The target is a single-stranded DNA-binding protein from Clostridia.

Target sequence: MGLFEVTTTVTGKLVWSTVEKPHWELQADGETYILLPDPADRATAALLRAHEGRRVTVTGYILTGPNIYMRGPLLRVLAVTLAE

Starting minibinder, 71 residues: NNQQNQEIEEKLKKLSKEEKKQYLPLYTEYLFELFDQLNEEMASGKPDPKKIEEIIDRIIIVIRKIKILLA

Predicted complex (target, then binder):
Amino acid sequence: MGLFEVTTTVTGKLVWSTVEKPHWELQADGETYILLPDPADRATAALLRAHEGRRVTVTGYILTGPNIYMRGPLLRVLAVTLAE
Amino acid sequence: NNQQNQEIEEKLKKLSKEEKKQYLPLYTEYLFELFDQLNEEMASGKPDPKKIEEIIDRIIIVIRKIKILLA
Repeated sequence: MGLFEVTTTVTGKLVWSTVEKPHWELQADGETYILLPDPADRATAALLRAHEGRRVTVTGYILTGPNIYMRGPLLRVLAVTLAE
Repeated sequence: NNQQNQEIEEKLKKLSKEEKKQYLPLYTEYLFELFDQLNEEMASGKPDPKKIEEIIDRIIIVIRKIKILLA
């Protein structure tokens, strides 16, 4: 992960979904982002679990290409903060 | 739920031949994961019939999507 990659910051409602594989979604202004947390980042995983249903701000970058969720773009998660 | 799966199926039907080739391995990989989950549950000391039914239902859903991608 380098300084030259374009990062995106998105604020929305954090939702757990089981359609397709179980996963986190961020619902922002009619757009759904499929969250891809780093599995080795236990702090981020804990923040997501703690804030289900709340508004959070996620910083990360969009991954292009097909995904089975078909609901919106993938967002690889770098950081999560509560947006209140 | 069934509504979200139906929406996904409609999107899959509209994919080009090249796009279907890109999606197919994503669904077949997931199907293998589901069979692994089923085998693990069936082999456990106390298999939960409700959990088995849920896994089988999801396998059926994924197979239907694979059929669409192969058409």

Every structure here is predicted, and each mutation's effect is inferred from those predictions rather than measured.

## Mutant 1: Q22K

We begin with Q22K, in the binder's second helix, and the calculation has no real preference. Glutamine rests against the target's P66, and lysine does the same. Both have methylene groups that can lie against a proline ring, which may be why the added charge matters so little. The starting design remains the parent sequence, the best so far and the one we mutate next.

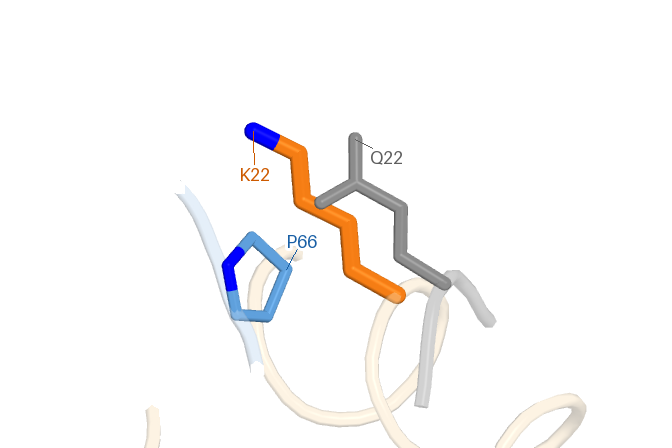
Q22K beside target P66, with the old side chain in gray, the new one in orange and the target in blue. Only one of the repeated predictions is pictured each time, with dashes for its possible hydrogen bonds; a bond that most other predictions lack is treated as absent in the text.

## Mutant 2: N1A

N1A, at the binder's amino terminus, also comes out about even. Asparagine and alanine each only graze target V19. Elsewhere, binder I8 loses touch with target E20, and binder R58 loses its hydrogen bonds to the backbone of target T18 and E20, at no apparent cost. We keep the asparagine.

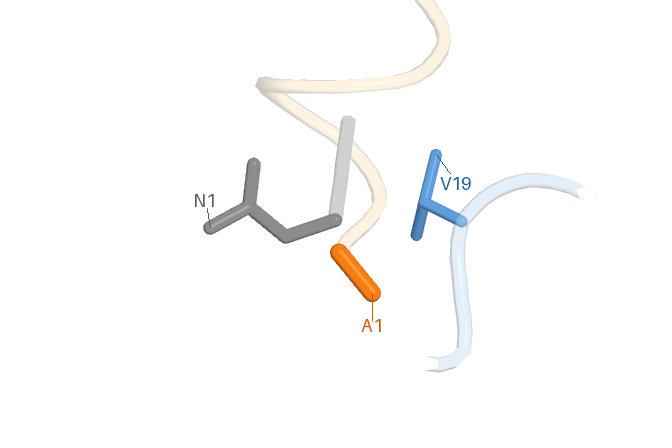
N1A with target V19.

## Mutant 3: L26V

L26V, in helix 2, gives a poorer predicted binder. Leucine lies across P66, N67 and I68 of a target loop, whereas the valine mutant cannot be placed on the target with confidence. Valine is still hydrophobic, but it is shorter and less at home in a helix, so reach or helix stability may be the problem.

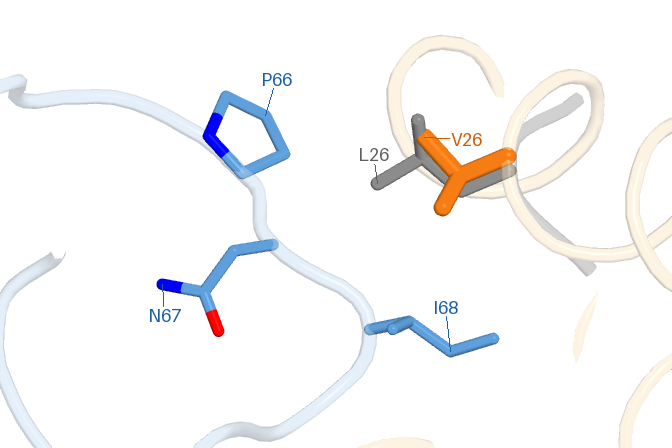
L26V with target P66, N67 and I68.

## Mutant 4: Q4L

Q4L, in helix 1, is favored by the calculation. Glutamine sits against target V19; leucine keeps that contact and also reaches target R71. Meanwhile, target E20 gains a contact with binder Y27 and loses one with binder I8. A plausible reason for the gain is that leucine makes a better partner for a nonpolar valine than an amide does. This mutant becomes the parent sequence.

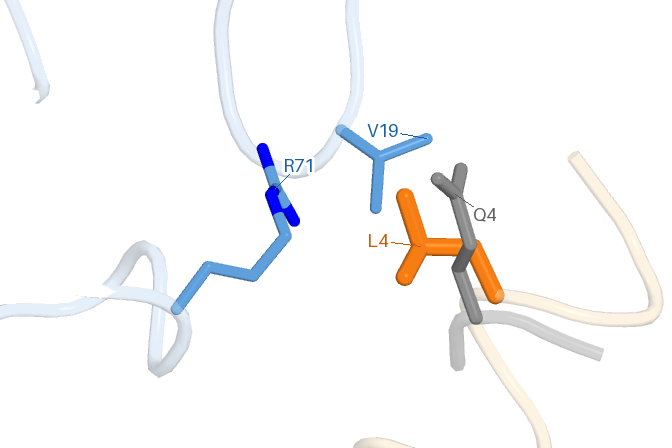
Q4L with target V19 and R71.

## Mutant 5: Y30Q

With Y30Q, in helix 2, we get a far poorer predicted binder. In the parent sequence, the tyrosine spans two target loops, touching E20 and K21 on one and I68 on the other, and it hydrogen-bonds to the E20 backbone. Glutamine yields no reliable complex. It can form hydrogen bonds, but probably cannot replace the broad surface of the ring.

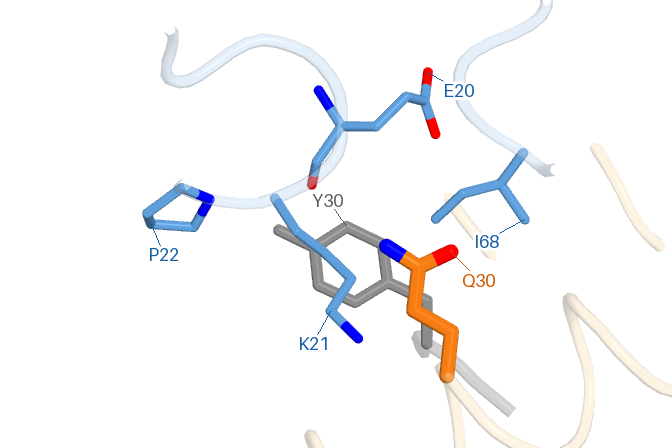
Y30Q with target E20, K21, P22 and I68.

## Mutant 6: K65R

The calculation disfavors K65R, in helix 3. Lysine lies against target E20 and forms a salt bridge with it, while with arginine the binding arrangement becomes uncertain. Since the positive charge is preserved, charge alone seems insufficient, and the larger, flat guanidinium group may fit less well. Lysine stays.

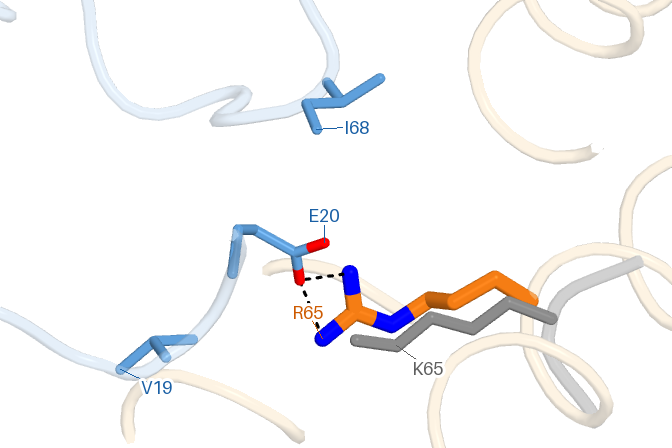
K65R with target V19, E20 and I68.

## Mutant 7: Y23N

Back in helix 2, Y23N is strongly disfavored. Tyrosine contacts the target's P66 and M70, and both proline and methionine make good partners for an aromatic ring. The asparagine mutant has no trustworthy placement to inspect, but a small polar side chain would presumably leave those nonpolar surfaces uncovered.

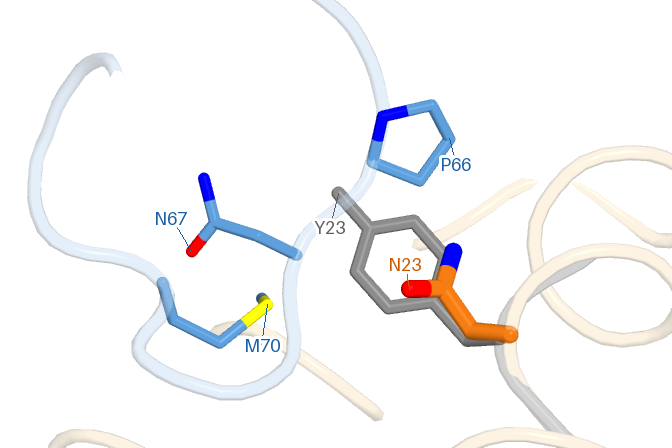
Y23N, laid onto the parent sequence's pose, with target P66, N67 and M70.

## Mutant 8: N5H

N5H, in helix 1, makes a better predicted binder. Asparagine only brushes target V19 and E20, while histidine settles against V19. Its ring may cover the valine more fully, and the gain comes even though binder L4 loses its contact with target R71. We carry it forward, so the parent sequence is now Q4L+N5H.

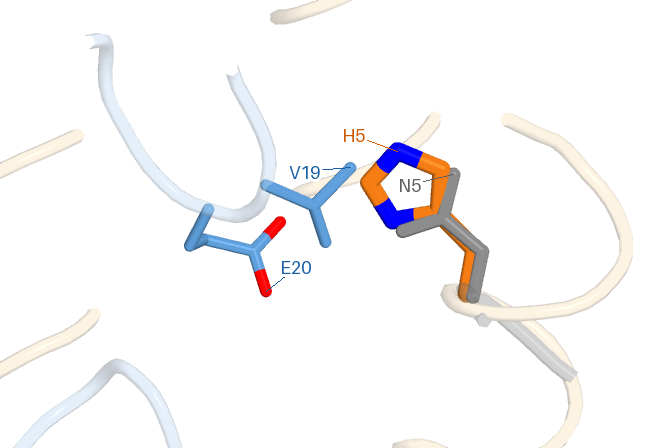
N5H with target V19 and E20.

## Mutant 9: Y27F

The calculation favors Y27F, which removes a hydroxyl group from helix 2. Tyrosine touches target E20 and I68 and hydrogen-bonds to the I68 backbone. Phenylalanine keeps only the packing against I68, and binder L26 loses its own contact with that residue.

These losses do not explain the improvement. One possibility is that the hydrogen bond fails to repay the cost of taking the hydroxyl out of water. The parent sequence becomes Q4L+N5H+Y27F.

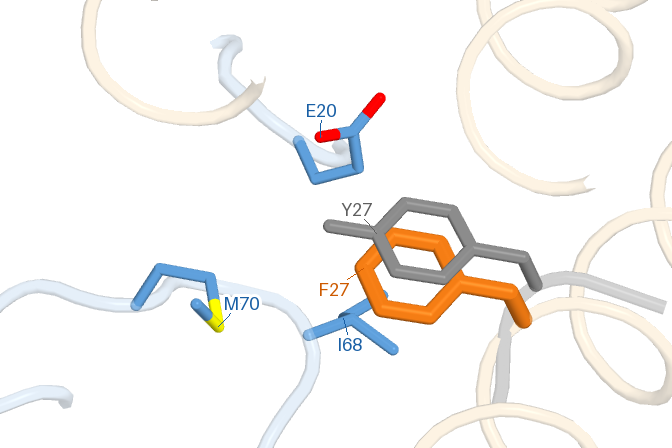
Y27F with target E20, I68 and M70.

## Mutant 10: E29F

E29F, also in helix 2, is a much poorer predicted binder. The glutamate has no consistent contact with the target, yet phenylalanine leaves the complex in doubt, so the contacts offer no explanation. Perhaps replacing a charged residue with a bulky hydrophobic one disturbs the binder itself.

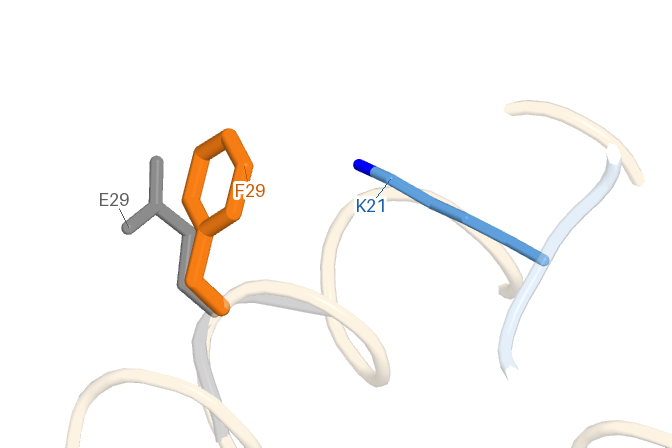
E29F, laid onto the parent sequence's pose, with target K21.

## Mutant 11: E33W

One turn further along, E33W leaves the prediction essentially unchanged. Glutamate forms a salt bridge with target K21, and tryptophan leans against that lysine instead. Binder Y30 shifts its hydrogen bond from the backbone of target E20 to that of K21, and binder N1 loses the contacts it has in the parent sequence with target T18 and V19. The indole's contact may make up for the missing ion pair, but we keep glutamate.

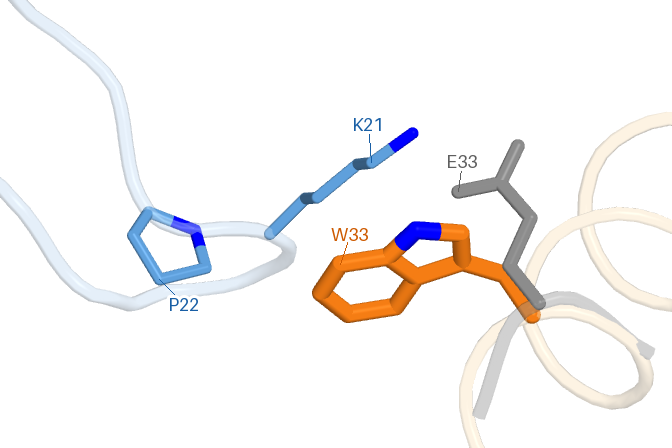
E33W with target K21 and P22.

## Mutant 12: Q22R

Q22R is neither favored nor disfavored. Arginine lies against target P66 just as glutamine does, and as lysine does in the first mutant. This helix 2 position appears indifferent to a positive charge, which makes sense beside an uncharged partner. The parent sequence stands.

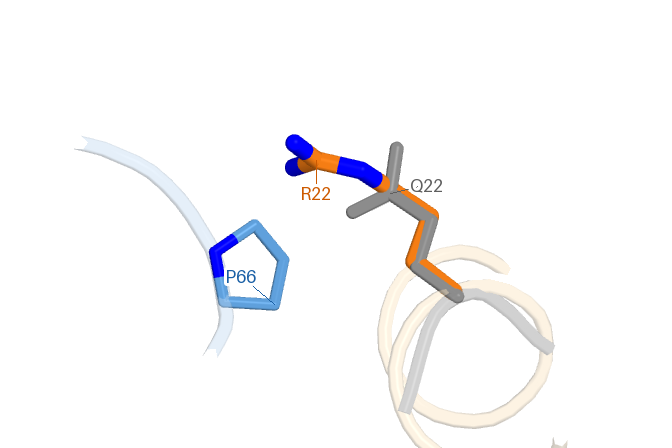
Q22R with target P66.

## Mutant 13: Y30R

The calculation heavily disfavors Y30R. Arginine retains the tyrosine's hydrogen bond to the target's E20 backbone and its contacts with K21 and I68, but it no longer packs against E20, and it brings a positive charge close to K21. Binder I8 picks up target E20, while binder N1 lets go of target T18 and V19, and binder Q22 of target P66.

Repulsion may contribute. However, neutral glutamine also fares very badly here, so the likelier common cause is the missing aromatic ring.

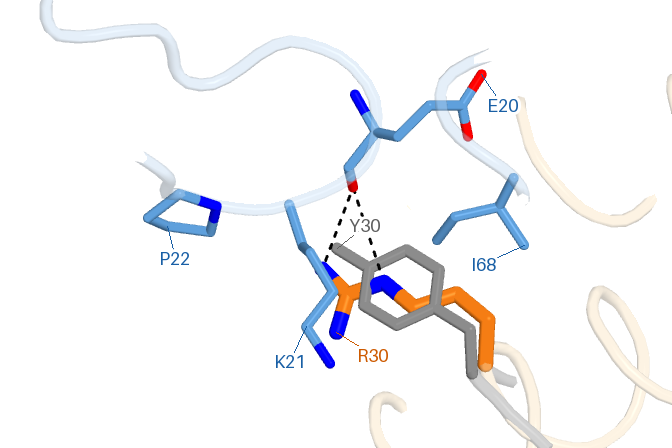
Y30R with target E20, K21, P22 and I68.

## Mutant 14: L12E

L12E, in helix 1, produces a far poorer predicted binder. Leucine is one of the side chains gathered around target M70, along with binder I8, K11 and Y23. With glutamate, no dependable complex emerges. Burying a carboxylate against methionine would be costly, and that probably accounts for the drop.

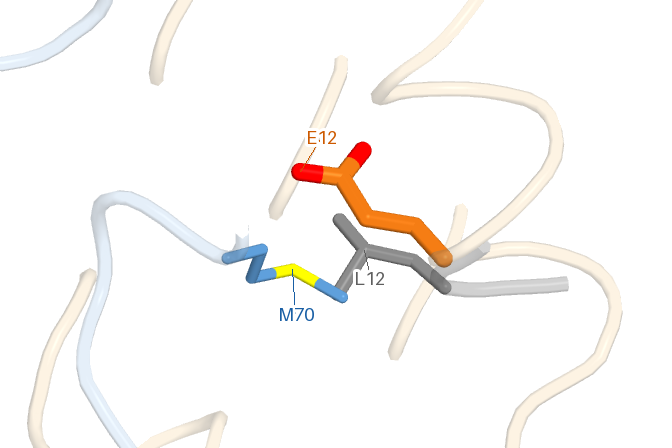
L12E with target M70.

## Mutant 15: K11L

Next door, K11L is strongly disfavored too. Lysine both lies against target M70 and hydrogen-bonds to its backbone. Leucine preserves the nonpolar contact, but its side chain has nothing to donate to a carbonyl. Binder N1 also loses its hold on target T18 and V19. The lysine's hydrogen bond therefore looks valuable, even beside a hydrophobic target residue.

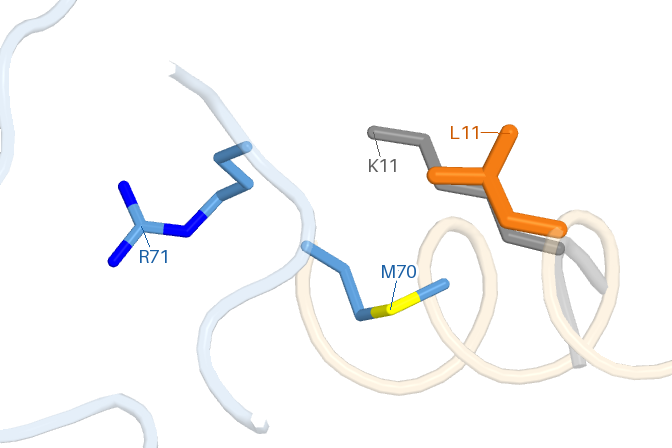
K11L with target M70 and R71.

## Mutant 16: Q22N

Q22N makes no appreciable difference to the calculation. Asparagine is one methylene shorter than glutamine and only skims target P66, where glutamine rests against it. That this contact can fade without a penalty suggests it contributes little. We keep glutamine.

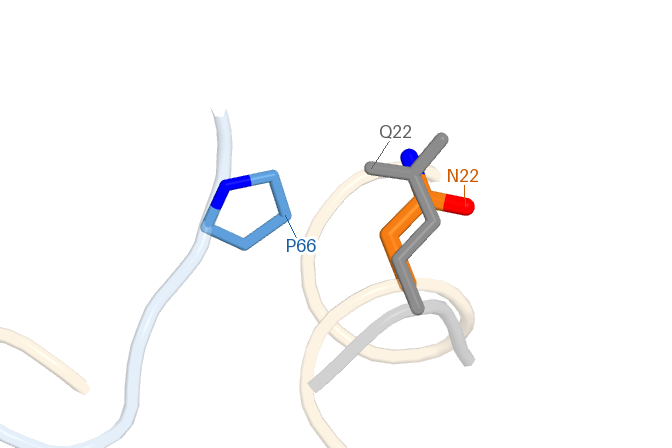
Q22N with target P66.

## Mutant 17: L4M

L4M, in helix 1, is about as good a predicted binder as the parent sequence. Methionine takes over leucine's contact with target V19. Together with leucine's advantage over glutamine, this suggests that nonpolar character matters more here than exact shape. Leucine is retained.

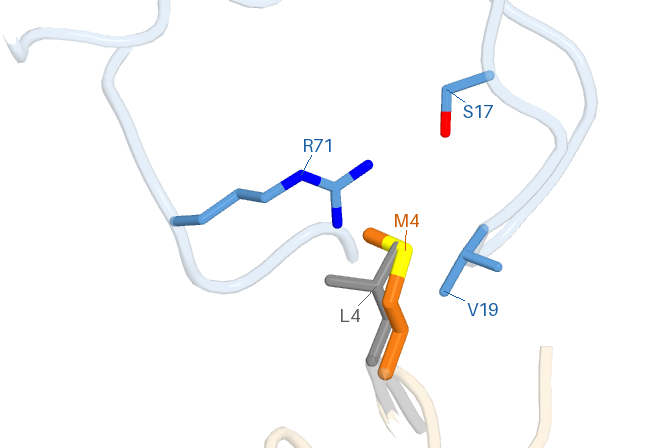
L4M with target S17, V19 and R71.

## Mutant 18: H5Q

At the neighboring position, H5Q is disfavored. Glutamine still meets target V19, as histidine does, but hydrogen bonds disappear elsewhere, between binder N1 and target T18 and between binder Y30 and the target's E20 backbone. Histidine outperforms both asparagine and glutamine, so its ring may seat helix 1 in a way that the amides do not.

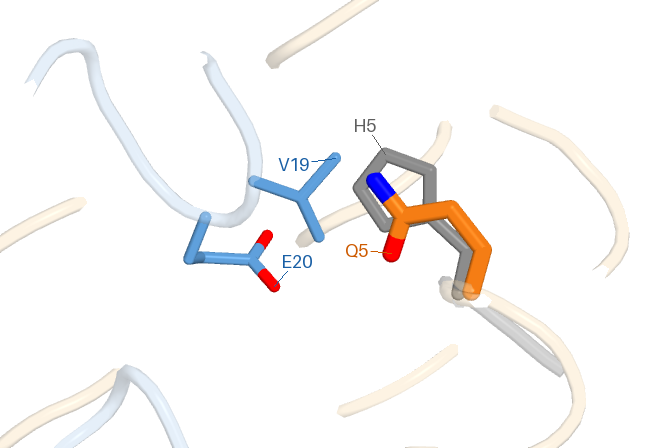
H5Q with target V19 and E20.

## Mutant 19: E33I

E33I, in helix 2, gives a much poorer predicted binder. It removes the glutamate that pairs with target K21, and the binder can no longer be positioned reliably. Tryptophan is tolerated here, so the lost salt bridge cannot be the whole story. Isoleucine may suffer because it offers the lysine neither an opposite charge nor a wide aromatic face.

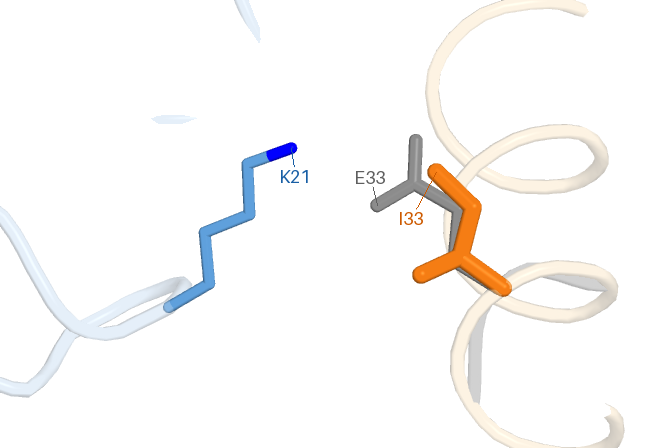
E33I, laid onto the parent sequence's pose, with target K21.

## What the predictions favor

The best design overall is Q4L+N5H+Y27F, a far better predicted binder than the starting design, and its interface is modelled with confidence.

Final sequence: NNQLHQEIEEKLKKLSKEEKKQYLPLFTEYLFELFDQLNEEMASGKPDPKKIEEIIDRIIIVIRKIKILLA

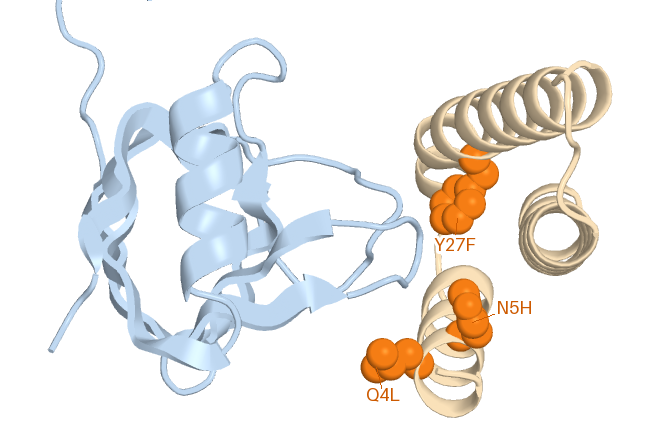
The whole final complex, with the target in pale blue, the binder in pale orange and the side chains of Q4L+N5H+Y27F as orange spheres.

The modelled binder grips two target loops. On the loop that carries P66, I68 and M70, the predictions favor substantial nonpolar side chains from the binder: L12 against M70, Y23 across P66 and M70, L26 along P66 and N67, and F27 against I68. They also favor binder K11, with its hydrogen bond to the target's M70 backbone. Binder Y30 links the two loops, and its ring appears hard to replace.

On the other loop, target V19 is best served by leucine or methionine at binder position 4 and histidine at 5. Target E20 pairs with binder K65, and target K21 accepts either glutamate or tryptophan at binder position 33. Binder R58 hydrogen-bonds to this loop's backbone, though no mutant tests it directly.

Binder positions 1 and 22 tolerate the substitutions tried. The predictions argue against shrinking binder residues 23 or 26, putting a negative charge at 12, removing the ring at 30, or using leucine at 11, isoleucine at 33 or arginine at 65. They also argue against phenylalanine at 29, even though the glutamate there has no steady partner on the target.